# Side-Chain Substitutions in a Minibinder against TsaE

The target is the tRNA threonylcarbamoyladenosine biosynthesis protein TsaE from Planctomycetota. The structures and outcomes below are all computed; each outcome is a predicted change in binding, and none has been measured.

Target sequence: MSSAWAIELCSRSVAETLAIGLAIGGAMQEGDVLALVGELGAGKTHLAKGLARGLGVADDRAVTSPTFVLINEYRGRCVVHHIDAYRLRSGAELAAVGFDELCEGGAVVLVEWADRVREVMPPGCGWLTIEATGESTRRLRLESEDARLASRLAAAGLDQWRAAVDKS

Starting binder, the first current lead: PPPPNRWRVLLGGNLKTMEPSENPAEMEARFRRMYEAGEITEEEYREAMELVREGAEIAREAARRAR

Predicted structure:
Amino acid sequence: MSSAWAIELCSRSVAETLAIGLAIGGAMQEGDVLALVGELGAGKTHLAKGLARGLGVADDRAVTSPTFVLINEYRGRCVVHHIDAYRLRSGAELAAVGFDELCEGGAVVLVEWADRVREVMPPGCGWLTIEATGESTRRLRLESEDARLASRLAAAGLDQWRAAVDKS
Amino acid sequence: PPPPNRWRVLLGGNLKTMEPSENPAEMEARFRRMYEAGEITEEEYREAMELVREGAEIAREAARRAR
Repeated sequence: MSSAWAIELCSRSVAETLAIGLAIGGAMQEGDVLALVGELGAGKTHLAKGLARGLGVADDRAVTSPTFVLINEYRGRCVVHHIDAYRLRSGAELAAVGFDELCEGGAVVLVEWADRVREVMPPGCGWLTIEATGESTRRLRLESEDARLASRLAAAGLDQWRAAVDKS
Repeated sequence: PPPPNRWRVLLGGNLKTMEPSENPAEMEARFRRMYEAGEITEEEYREAMELVREGAEIAREAARRAR
């Protein structure tokens, strides 16, 4: 039986991208891991700010993602480890710095550029992909194979941004 | 009290913890102070300065796309 869950979303502005992040972050709990995938400029920083706000981080101006910072730590309703894998060559480098312990330590873990380290991402983590479809428009896909995370994400109020079903 | 935000940077294969910086010049100054205090090697310092420059370039590109 397939346990995969997914939703596709459309964002028409930076404000909507932030709001989508806020809704997702509001549904996340300790132990959740979320991969953020997208090209430079696609909107991952805006998503990360929204996610952090949804997780209760009071000052999201500190939510930045300079590519040389591997792990940025915030405090919301729990600890948030915001990891940027841009400069990593493999998941082995991420594993070597204790990634498994970060995921198991009662925090929320956000991993940007996670497709570069896919082999070490937890099997039940969520995947959030963002792609530019125009100057201000973005298409997002959120998916999870973990039923508990999927249930919370399904209840996060994302339907208002649900993309049309027809995929060309 | 909750700990302040922390950055962890991979230099020479090892994580170095530092406080976040608001701008590239302050970041360079922080890495210089770490080097002068013996907390990072000369090779790690050169790597860090290169990383800050590259990160600043990426940040400027991101800012241009946000305009």

## Lysine for Arg6, phenylalanine for Leu15, glutamine for Arg65

The first variant places lysine in place of Arg6, phenylalanine in place of Leu15 and glutamine in place of Arg65. Predicted binding is greatly reduced, and the starting design remains the current lead. There, the backbone of Arg6 in strand 1 pairs with target Glu73, Leu15 in strand 2 packs against target Val97, and Arg65 in helix 2 lies on target Leu40. The variant has no dependable modelled pose, so its new contacts cannot be read and the loss cannot be assigned to one substitution.

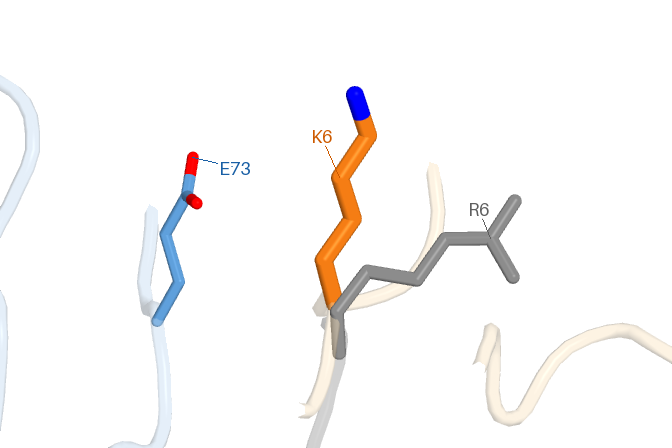
Lysine in place of Arg6, beside target Glu73; the old side chain is gray, the new one orange and the target's residues blue. Throughout, dashed lines are the polar contacts of just the one model drawn; the description keeps to bonds found in a majority of the models.

## Methionine for Arg6, lysine for Leu10, alanine for Arg65

Here methionine stands in place of Arg6, lysine in place of Leu10 and alanine in place of Arg65. The combination is predicted to be strongly harmful, and the current lead is kept. Leu10, in strand 1, packs on target Leu70, a greasy contact that a charged lysine probably serves poorly. The model again fails to settle on a binding pose, so this remains an inference about one of three changes.

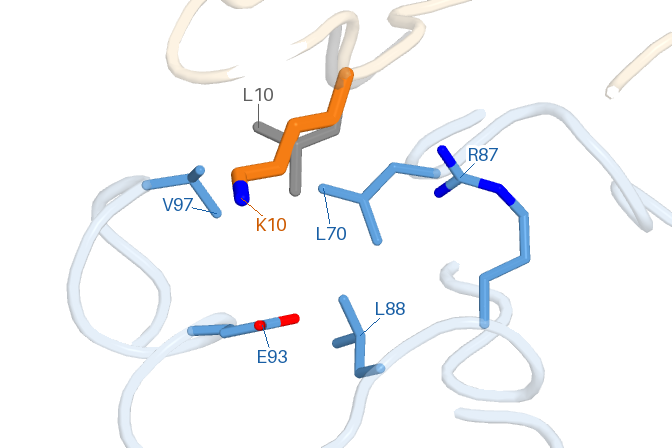
Lysine in place of Leu10, with target Leu70, Leu88 and Val97 among the residues drawn.

## Isoleucine for Pro2

This variant carries a single substitution, isoleucine in place of Pro2 in the N-terminal loop. Predicted binding is improved, and the variant becomes the current lead. Pro2 has no steady contact with the target, whereas Ile2 packs against target Arg75. The larger nonpolar side chain probably covers the nonpolar part of the arginine.

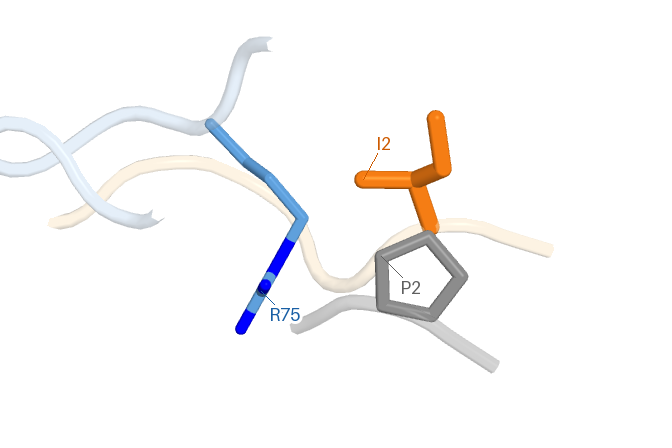
Isoleucine in place of Pro2, beside target Arg75.

## Glutamine for Asn5, isoleucine for Glu28, serine for Gly55

Three substitutions come together: glutamine in place of Asn5, isoleucine in place of Glu28 and serine in place of Gly55. Affinity is expected to fall sharply, so the current lead stands. In that lead, Asn5 hydrogen-bonds to target Asn72 and packs on target Tyr74, Glu28 in helix 1 has no steady contact, and Gly55 in helix 2 only grazes target Thr67. With no trustworthy pose for the variant, the contacts do not show which change is responsible.

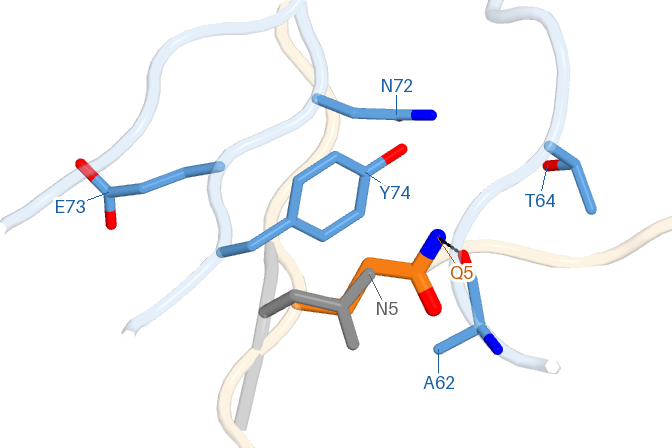
Glutamine in place of Asn5, with target Ala62, Asn72 and Tyr74 among the residues drawn.

## Aspartate for Leu51, glycine for Ala62

Both substitutions fall in helix 2: aspartate in place of Leu51 and glycine in place of Ala62. Predicted binding is reduced, and the current lead is retained. Leu51 packs on target Phe68 and Arg87, but Asp51 makes only marginal contact with either. Binder Ala62 packs on target Leu40, and Gly62 loses that contact. A short, charged side chain is probably a poor partner for Phe68, although the glycine may contribute to the loss.

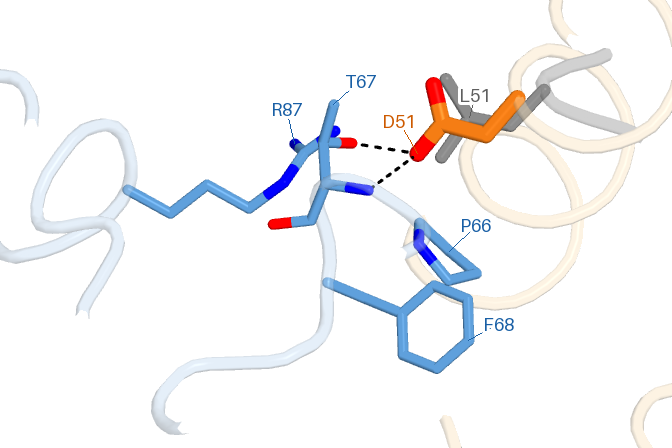
Aspartate in place of Leu51, with the old binder laid onto the new pose and target Phe68 and Arg87 among the residues drawn.

## Glutamine for Asn5, isoleucine for Met18, alanine for Glu50

Glutamine again replaces Asn5, now alongside isoleucine in place of Met18 and alanine in place of Glu50. The set is predicted to be helpful and is carried forward as the current lead. Gln5 keeps the hydrogen bond to target Asn72 and gives up the packing on Tyr74, while its side chain gains a hydrogen bond to the backbone of target Ala62 and packs on that residue. Its extra length probably allows this reach. Positions 18 and 50 have no steady target contact before or after, but their contribution is not isolated.

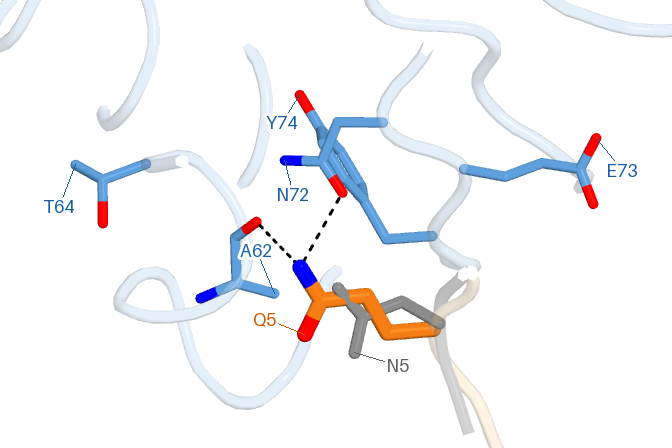
Glutamine in place of Asn5, with target Ala62, Asn72 and Tyr74 among the residues drawn.

## Lysine for Arg6, valine for Arg8, phenylalanine for Val9

Strand 1 takes three neighbouring substitutions: lysine in place of Arg6, valine in place of Arg8 and phenylalanine in place of Val9. Predicted binding is greatly reduced, leaving the current lead in place. Lys6 keeps both the backbone pairing and the salt bridge with target Glu73. Val8 keeps its backbone bonds to target Leu70 and Ile71 but, being uncharged, loses the arginine's salt bridge with Glu73, a likely part of the cost. Phe9 packs on target Phe68 and Val69, yet binder Met27 and Leu51 both lose their packing on Phe68.

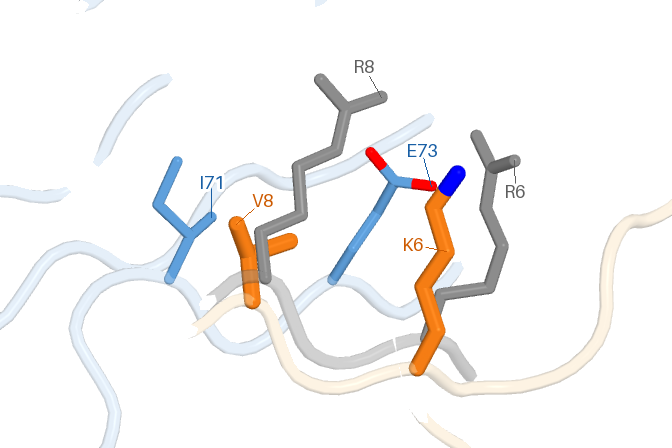
Valine in place of Arg8 and lysine in place of Arg6, beside target Ile71 and Glu73.

## Aspartate for Glu22, glutamate for Met27, arginine for Val52

Aspartate replaces Glu22, glutamate replaces Met27 and arginine replaces Val52. Predicted binding is essentially unchanged, and the substitutions are not carried forward. Asp22 loses a marginal touch on target Thr64, while Glu27 and Arg52 both still pack on target Phe68, as Met27 and Val52 do. The nonpolar portions of these longer charged side chains may be enough to maintain contact.

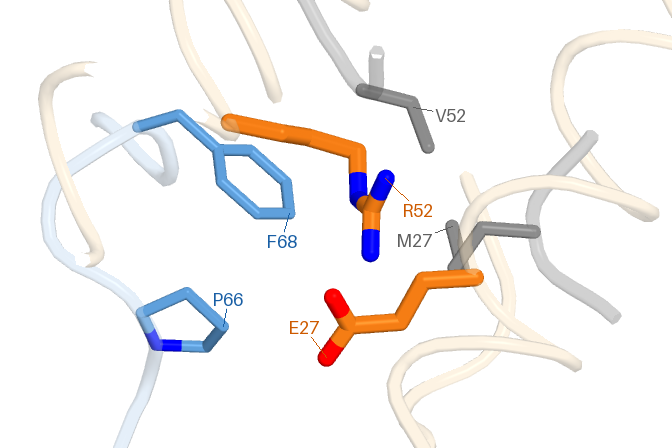
Glutamate in place of Met27 and arginine in place of Val52, beside target Pro66 and Phe68.

## Lysine for Leu10, aspartate for Leu15, methionine for Glu22

Lysine in place of Leu10 returns, joined by aspartate in place of Leu15 and methionine in place of Glu22. This variant is expected to bind far more weakly, and the current lead holds. Leu10 packs on target Leu70, and Leu15 on target Ile71 and Val97. Putting charges at two nonpolar contacts is a plausible reason for the loss, though no reliable pose exists to confirm it.

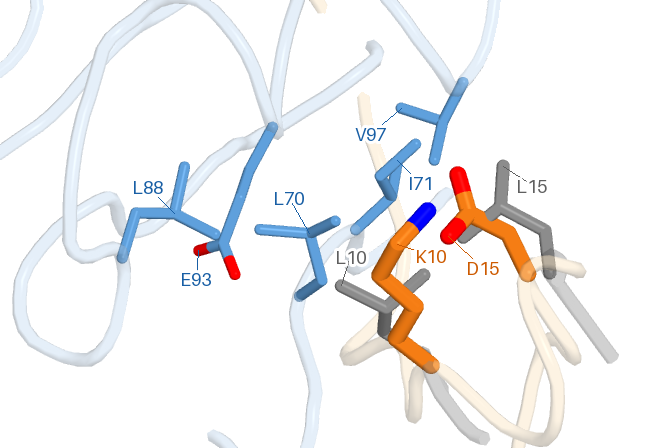
Aspartate in place of Leu15 and lysine in place of Leu10, with the variant laid onto the earlier design's pose and target Leu70, Ile71 and Val97 among the residues drawn.

## Phenylalanine for Leu15, serine for Phe31, arginine for Leu51

The substitutions are phenylalanine in place of Leu15, serine in place of Phe31 and arginine in place of Leu51. Together they are predicted to be severely harmful, so none is kept. Leu51 packs on target Phe68 and Arg87, while Phe31 in helix 1 has only a marginal contact with Phe68. An arginine at position 51 would bring positive charge towards the target's own Arg87, which may be unfavourable. The pose is too uncertain to separate the three effects.

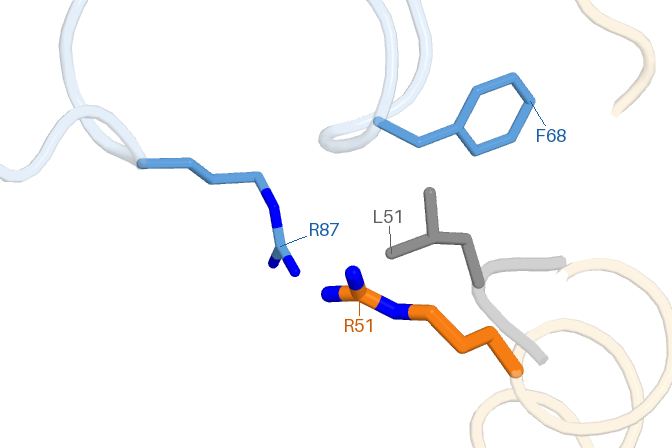
Arginine in place of Leu51, with the variant laid onto the earlier design's pose beside target Phe68 and Arg87.

## Glutamine for Glu44, serine for Gly55

Helix 2 receives glutamine in place of Glu44 and serine in place of Gly55. Predicted binding is improved, and the variant becomes the current lead. Position 44 has no steady target contact in either version. Gly55 has none either, but the side chain of Ser55 hydrogen-bonds to the backbone of target Thr67 and packs on Phe68. The small hydroxyl group probably helps, although the glutamine's share is untested.

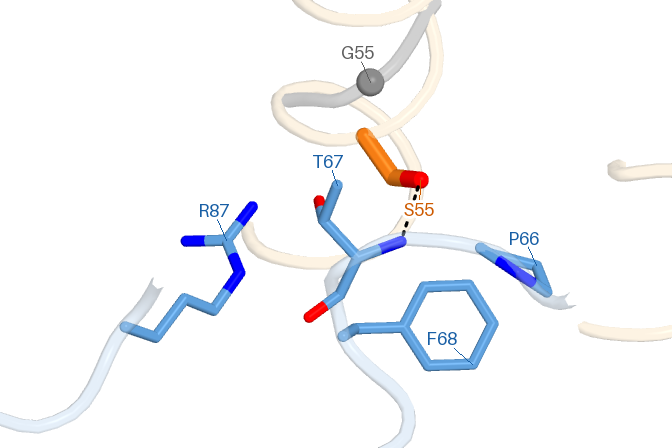
Serine in place of Gly55, with the old binder laid onto the new pose and target Thr67 and Phe68 among the residues drawn.

## Asparagine for Met27, phenylalanine for Tyr35

In helix 1, asparagine stands in place of Met27 and phenylalanine in place of Tyr35. Affinity is predicted to drop steeply, and the current lead is unchanged. Asn27 still packs on target Phe68, and position 35 has no steady target contact before or after. Elsewhere, binder Trp7 loses its packing on target Ser65, while Gln5 gains Tyr74 and Val9 gains Val69. These contacts do not explain so large a loss.

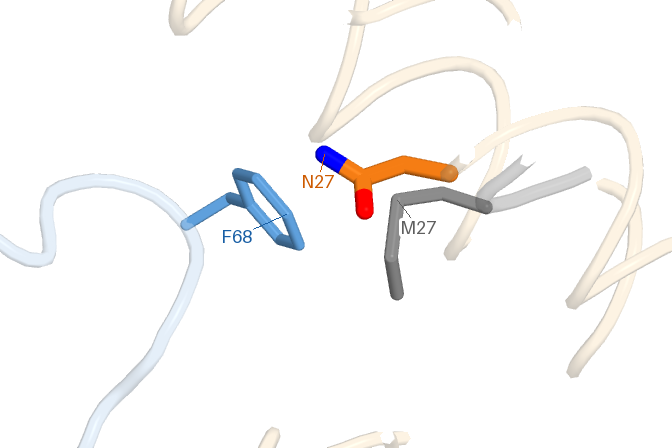
Asparagine in place of Met27, beside target Phe68.

## Isoleucine for Arg8, alanine for Leu10, serine for Ala62

This variant has isoleucine in place of Arg8, alanine in place of Leu10 and serine in place of Ala62. Predicted binding is greatly reduced, and the current lead remains. Ile8 keeps the backbone bonds and the packing on target Ile71 but loses the salt bridge with Glu73. Ala10 scarcely reaches target Leu70, Ser62 still packs on Leu40, and binder Pro3 loses Arg75. The missing charge pair and the smaller side chain at position 10 probably both matter.

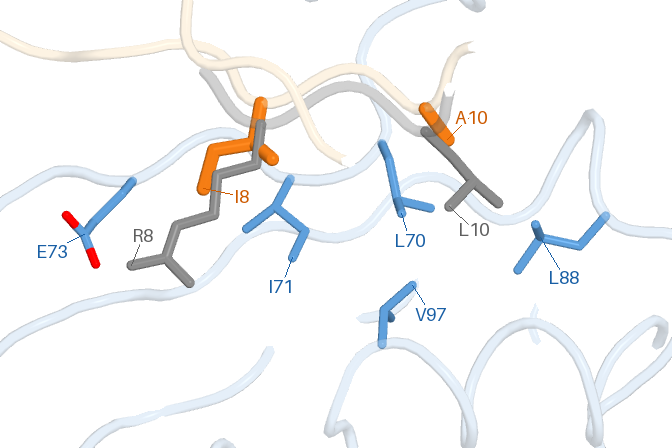
Isoleucine in place of Arg8 and alanine in place of Leu10, with target Leu70, Ile71 and Glu73 among the residues drawn.

## Phenylalanine for Lys16, asparagine for Met27, glutamine for Arg30

Asparagine in place of Met27 reappears, with phenylalanine in place of Lys16 and glutamine in place of Arg30. The combination is expected to enhance affinity and becomes the current lead. Asn27 packs on target Phe68 as Met27 does, and positions 16 and 30 have no steady target contact in either version. The interface therefore offers no clear reason for the gain.

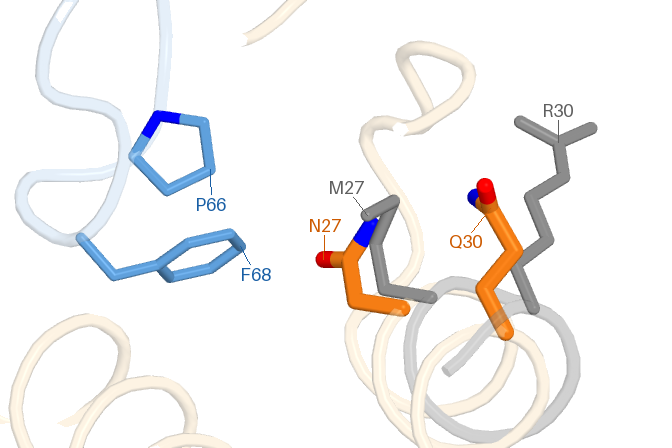
Asparagine in place of Met27 and glutamine in place of Arg30, beside target Pro66 and Phe68.

## Lysine for Leu15, threonine for Glu54, glutamine for Ser55

Lysine replaces Leu15, threonine replaces Glu54 and glutamine replaces Ser55. Predicted binding is greatly reduced, and the current lead stands. The variant gives up a leucine that packs on target Val97, a glutamate in a salt bridge with target Arg87, and a serine hydrogen-bonded to Thr67. Loss of the negative charge at position 54 may contribute, but the pose is unreliable and the effects cannot be separated.

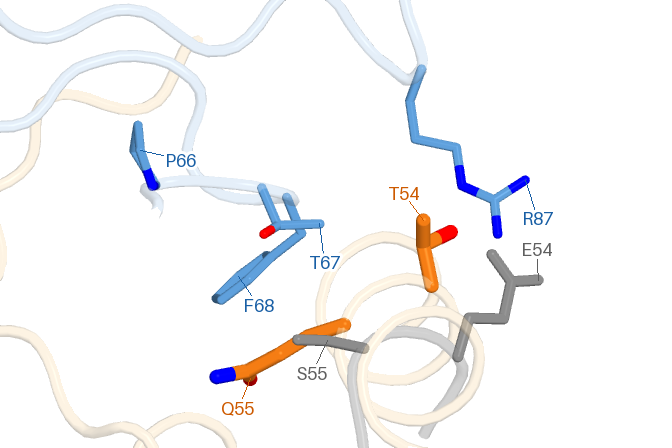
Glutamine in place of Ser55 and threonine in place of Glu54, with target Thr67, Phe68 and Arg87 among the residues drawn.

## Isoleucine for Ser55

Isoleucine in place of Ser55 is tested alone. It is predicted to be strongly harmful and is not carried forward. Ser55 hydrogen-bonds to target Thr67, including its backbone, and packs on Phe68. The isoleucine side chain is bulkier and cannot hydrogen-bond, which probably suits this spot badly. No confident placement of the variant emerges, but here the loss belongs to one substitution.

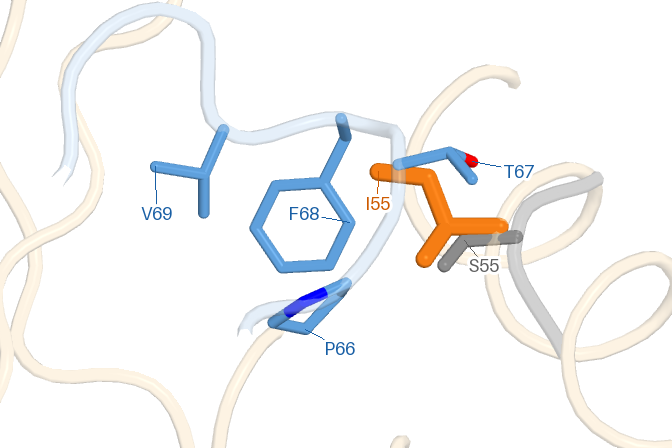
Isoleucine in place of Ser55, with the variant laid onto the earlier design's pose and target Thr67 and Phe68 among the residues drawn.

## Aspartate for Asn23

A single substitution puts aspartate in place of Asn23, in a binder loop. Predicted binding is unchanged, and the current lead is kept. Neither side chain has a steady target contact, so the added negative charge probably has little to act on.

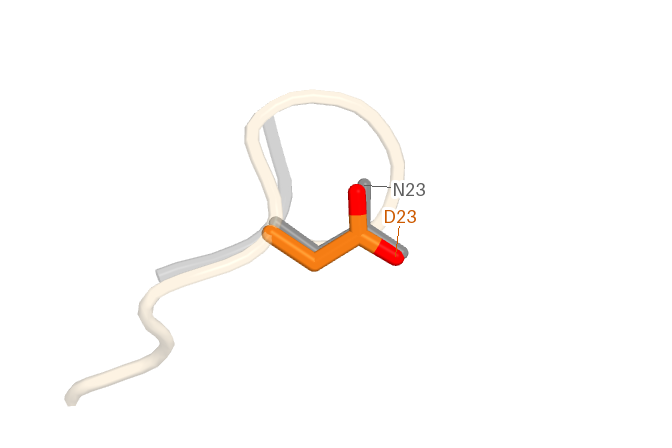
Aspartate in place of Asn23, with no target residue close enough to be drawn.

## Proline for Glu19, aspartate for Glu26

Proline stands in place of Glu19 in a loop and aspartate in place of Glu26 in helix 1. The pair is predicted to be harmless but brings no gain, so the current lead stays. Both positions lack steady target contact before and after, consistent with the flat result.

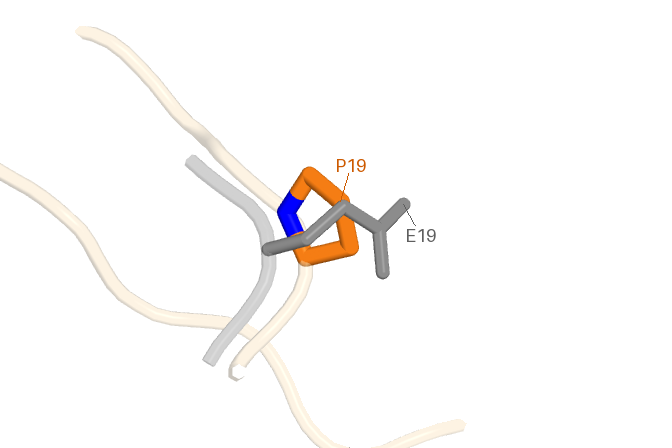
Proline in place of Glu19, with no target residue close enough to be drawn.

## Proline for Glu19, isoleucine for Glu28

Proline again replaces Glu19, this time with isoleucine in place of Glu28. Predicted binding is about the same, and neither substitution is adopted. Neither position steadily touches the target in either version, which probably explains the small effect.

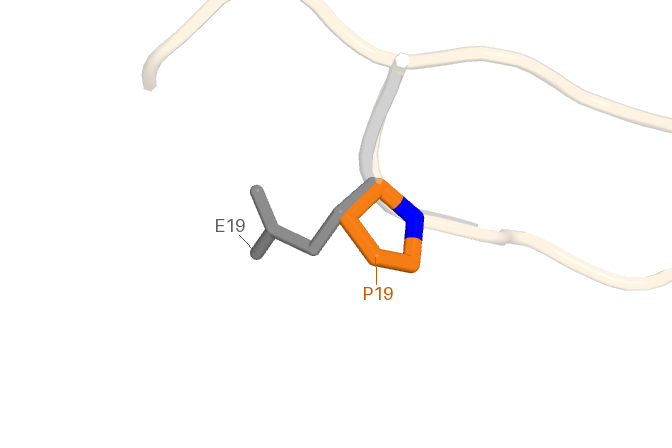
Proline in place of Glu19, with no target residue close enough to be drawn.

## The final design

The overall best is the variant that introduced Phe16, Asn27 and Gln30. It also carries Ile2, Gln5, Ile18, Gln44, Ala50 and Ser55, and its predicted binding is far better than that of the starting design.

Final binder: PIPPQRWRVLLGGNLFTIEPSENPAENEAQFRRMYEAGEITEEQYREAMALVRESAEIAREAARRAR

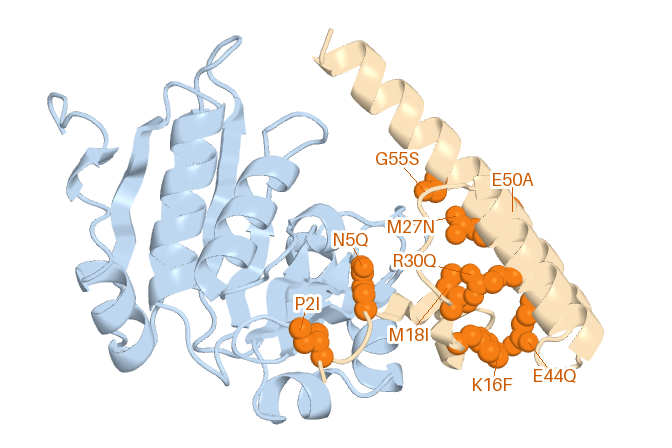
The whole final complex, with the target pale blue, the binder pale orange and the side chains that differ from the start shown as orange spheres.

## What this target wants from a binder

The predictions favour a binder strand that pairs with target residues 70 to 73. Arg8 should keep its positive charge for Glu73: valine and isoleucine both lose the salt bridge, in variants that fare far worse. At position 6, lysine preserves the contacts with Glu73, but it appears only in failed combinations, so arginine remains the safer choice. Leucine is favoured at positions 10 and 15, facing Leu70 and Val97. Every replacement tried there accompanies a large loss, though always in company.

Target Phe68 is the centre of the nonpolar contact, met by Trp7, Val9, Leu51 and others. Trp7 is never varied. Leucine is preferred at position 51, where aspartate and arginine both appear in weaker variants. Position 27 is more forgiving: methionine, glutamate and asparagine all pack on Phe68, but asparagine's outcome depends on its companions.

Position 55 favours a small side chain that can hydrogen-bond to Thr67. Serine appears in one failed combination and one improved one, while isoleucine alone is strongly unfavourable. Glutamine at position 5 likewise has mixed outcomes, but can reach both Ala62 and Asn72. Glu54 is worth keeping opposite Arg87, although its one replacement is not isolated. In the loop, isoleucine at position 2 is the one gain credited to a single substitution.

Positions 19, 23 and 26, away from the target, appear tolerant but offer little gain. The predictions advise against charge at the leucine contacts, bulk at position 55 and loss of the charge pair at Arg8.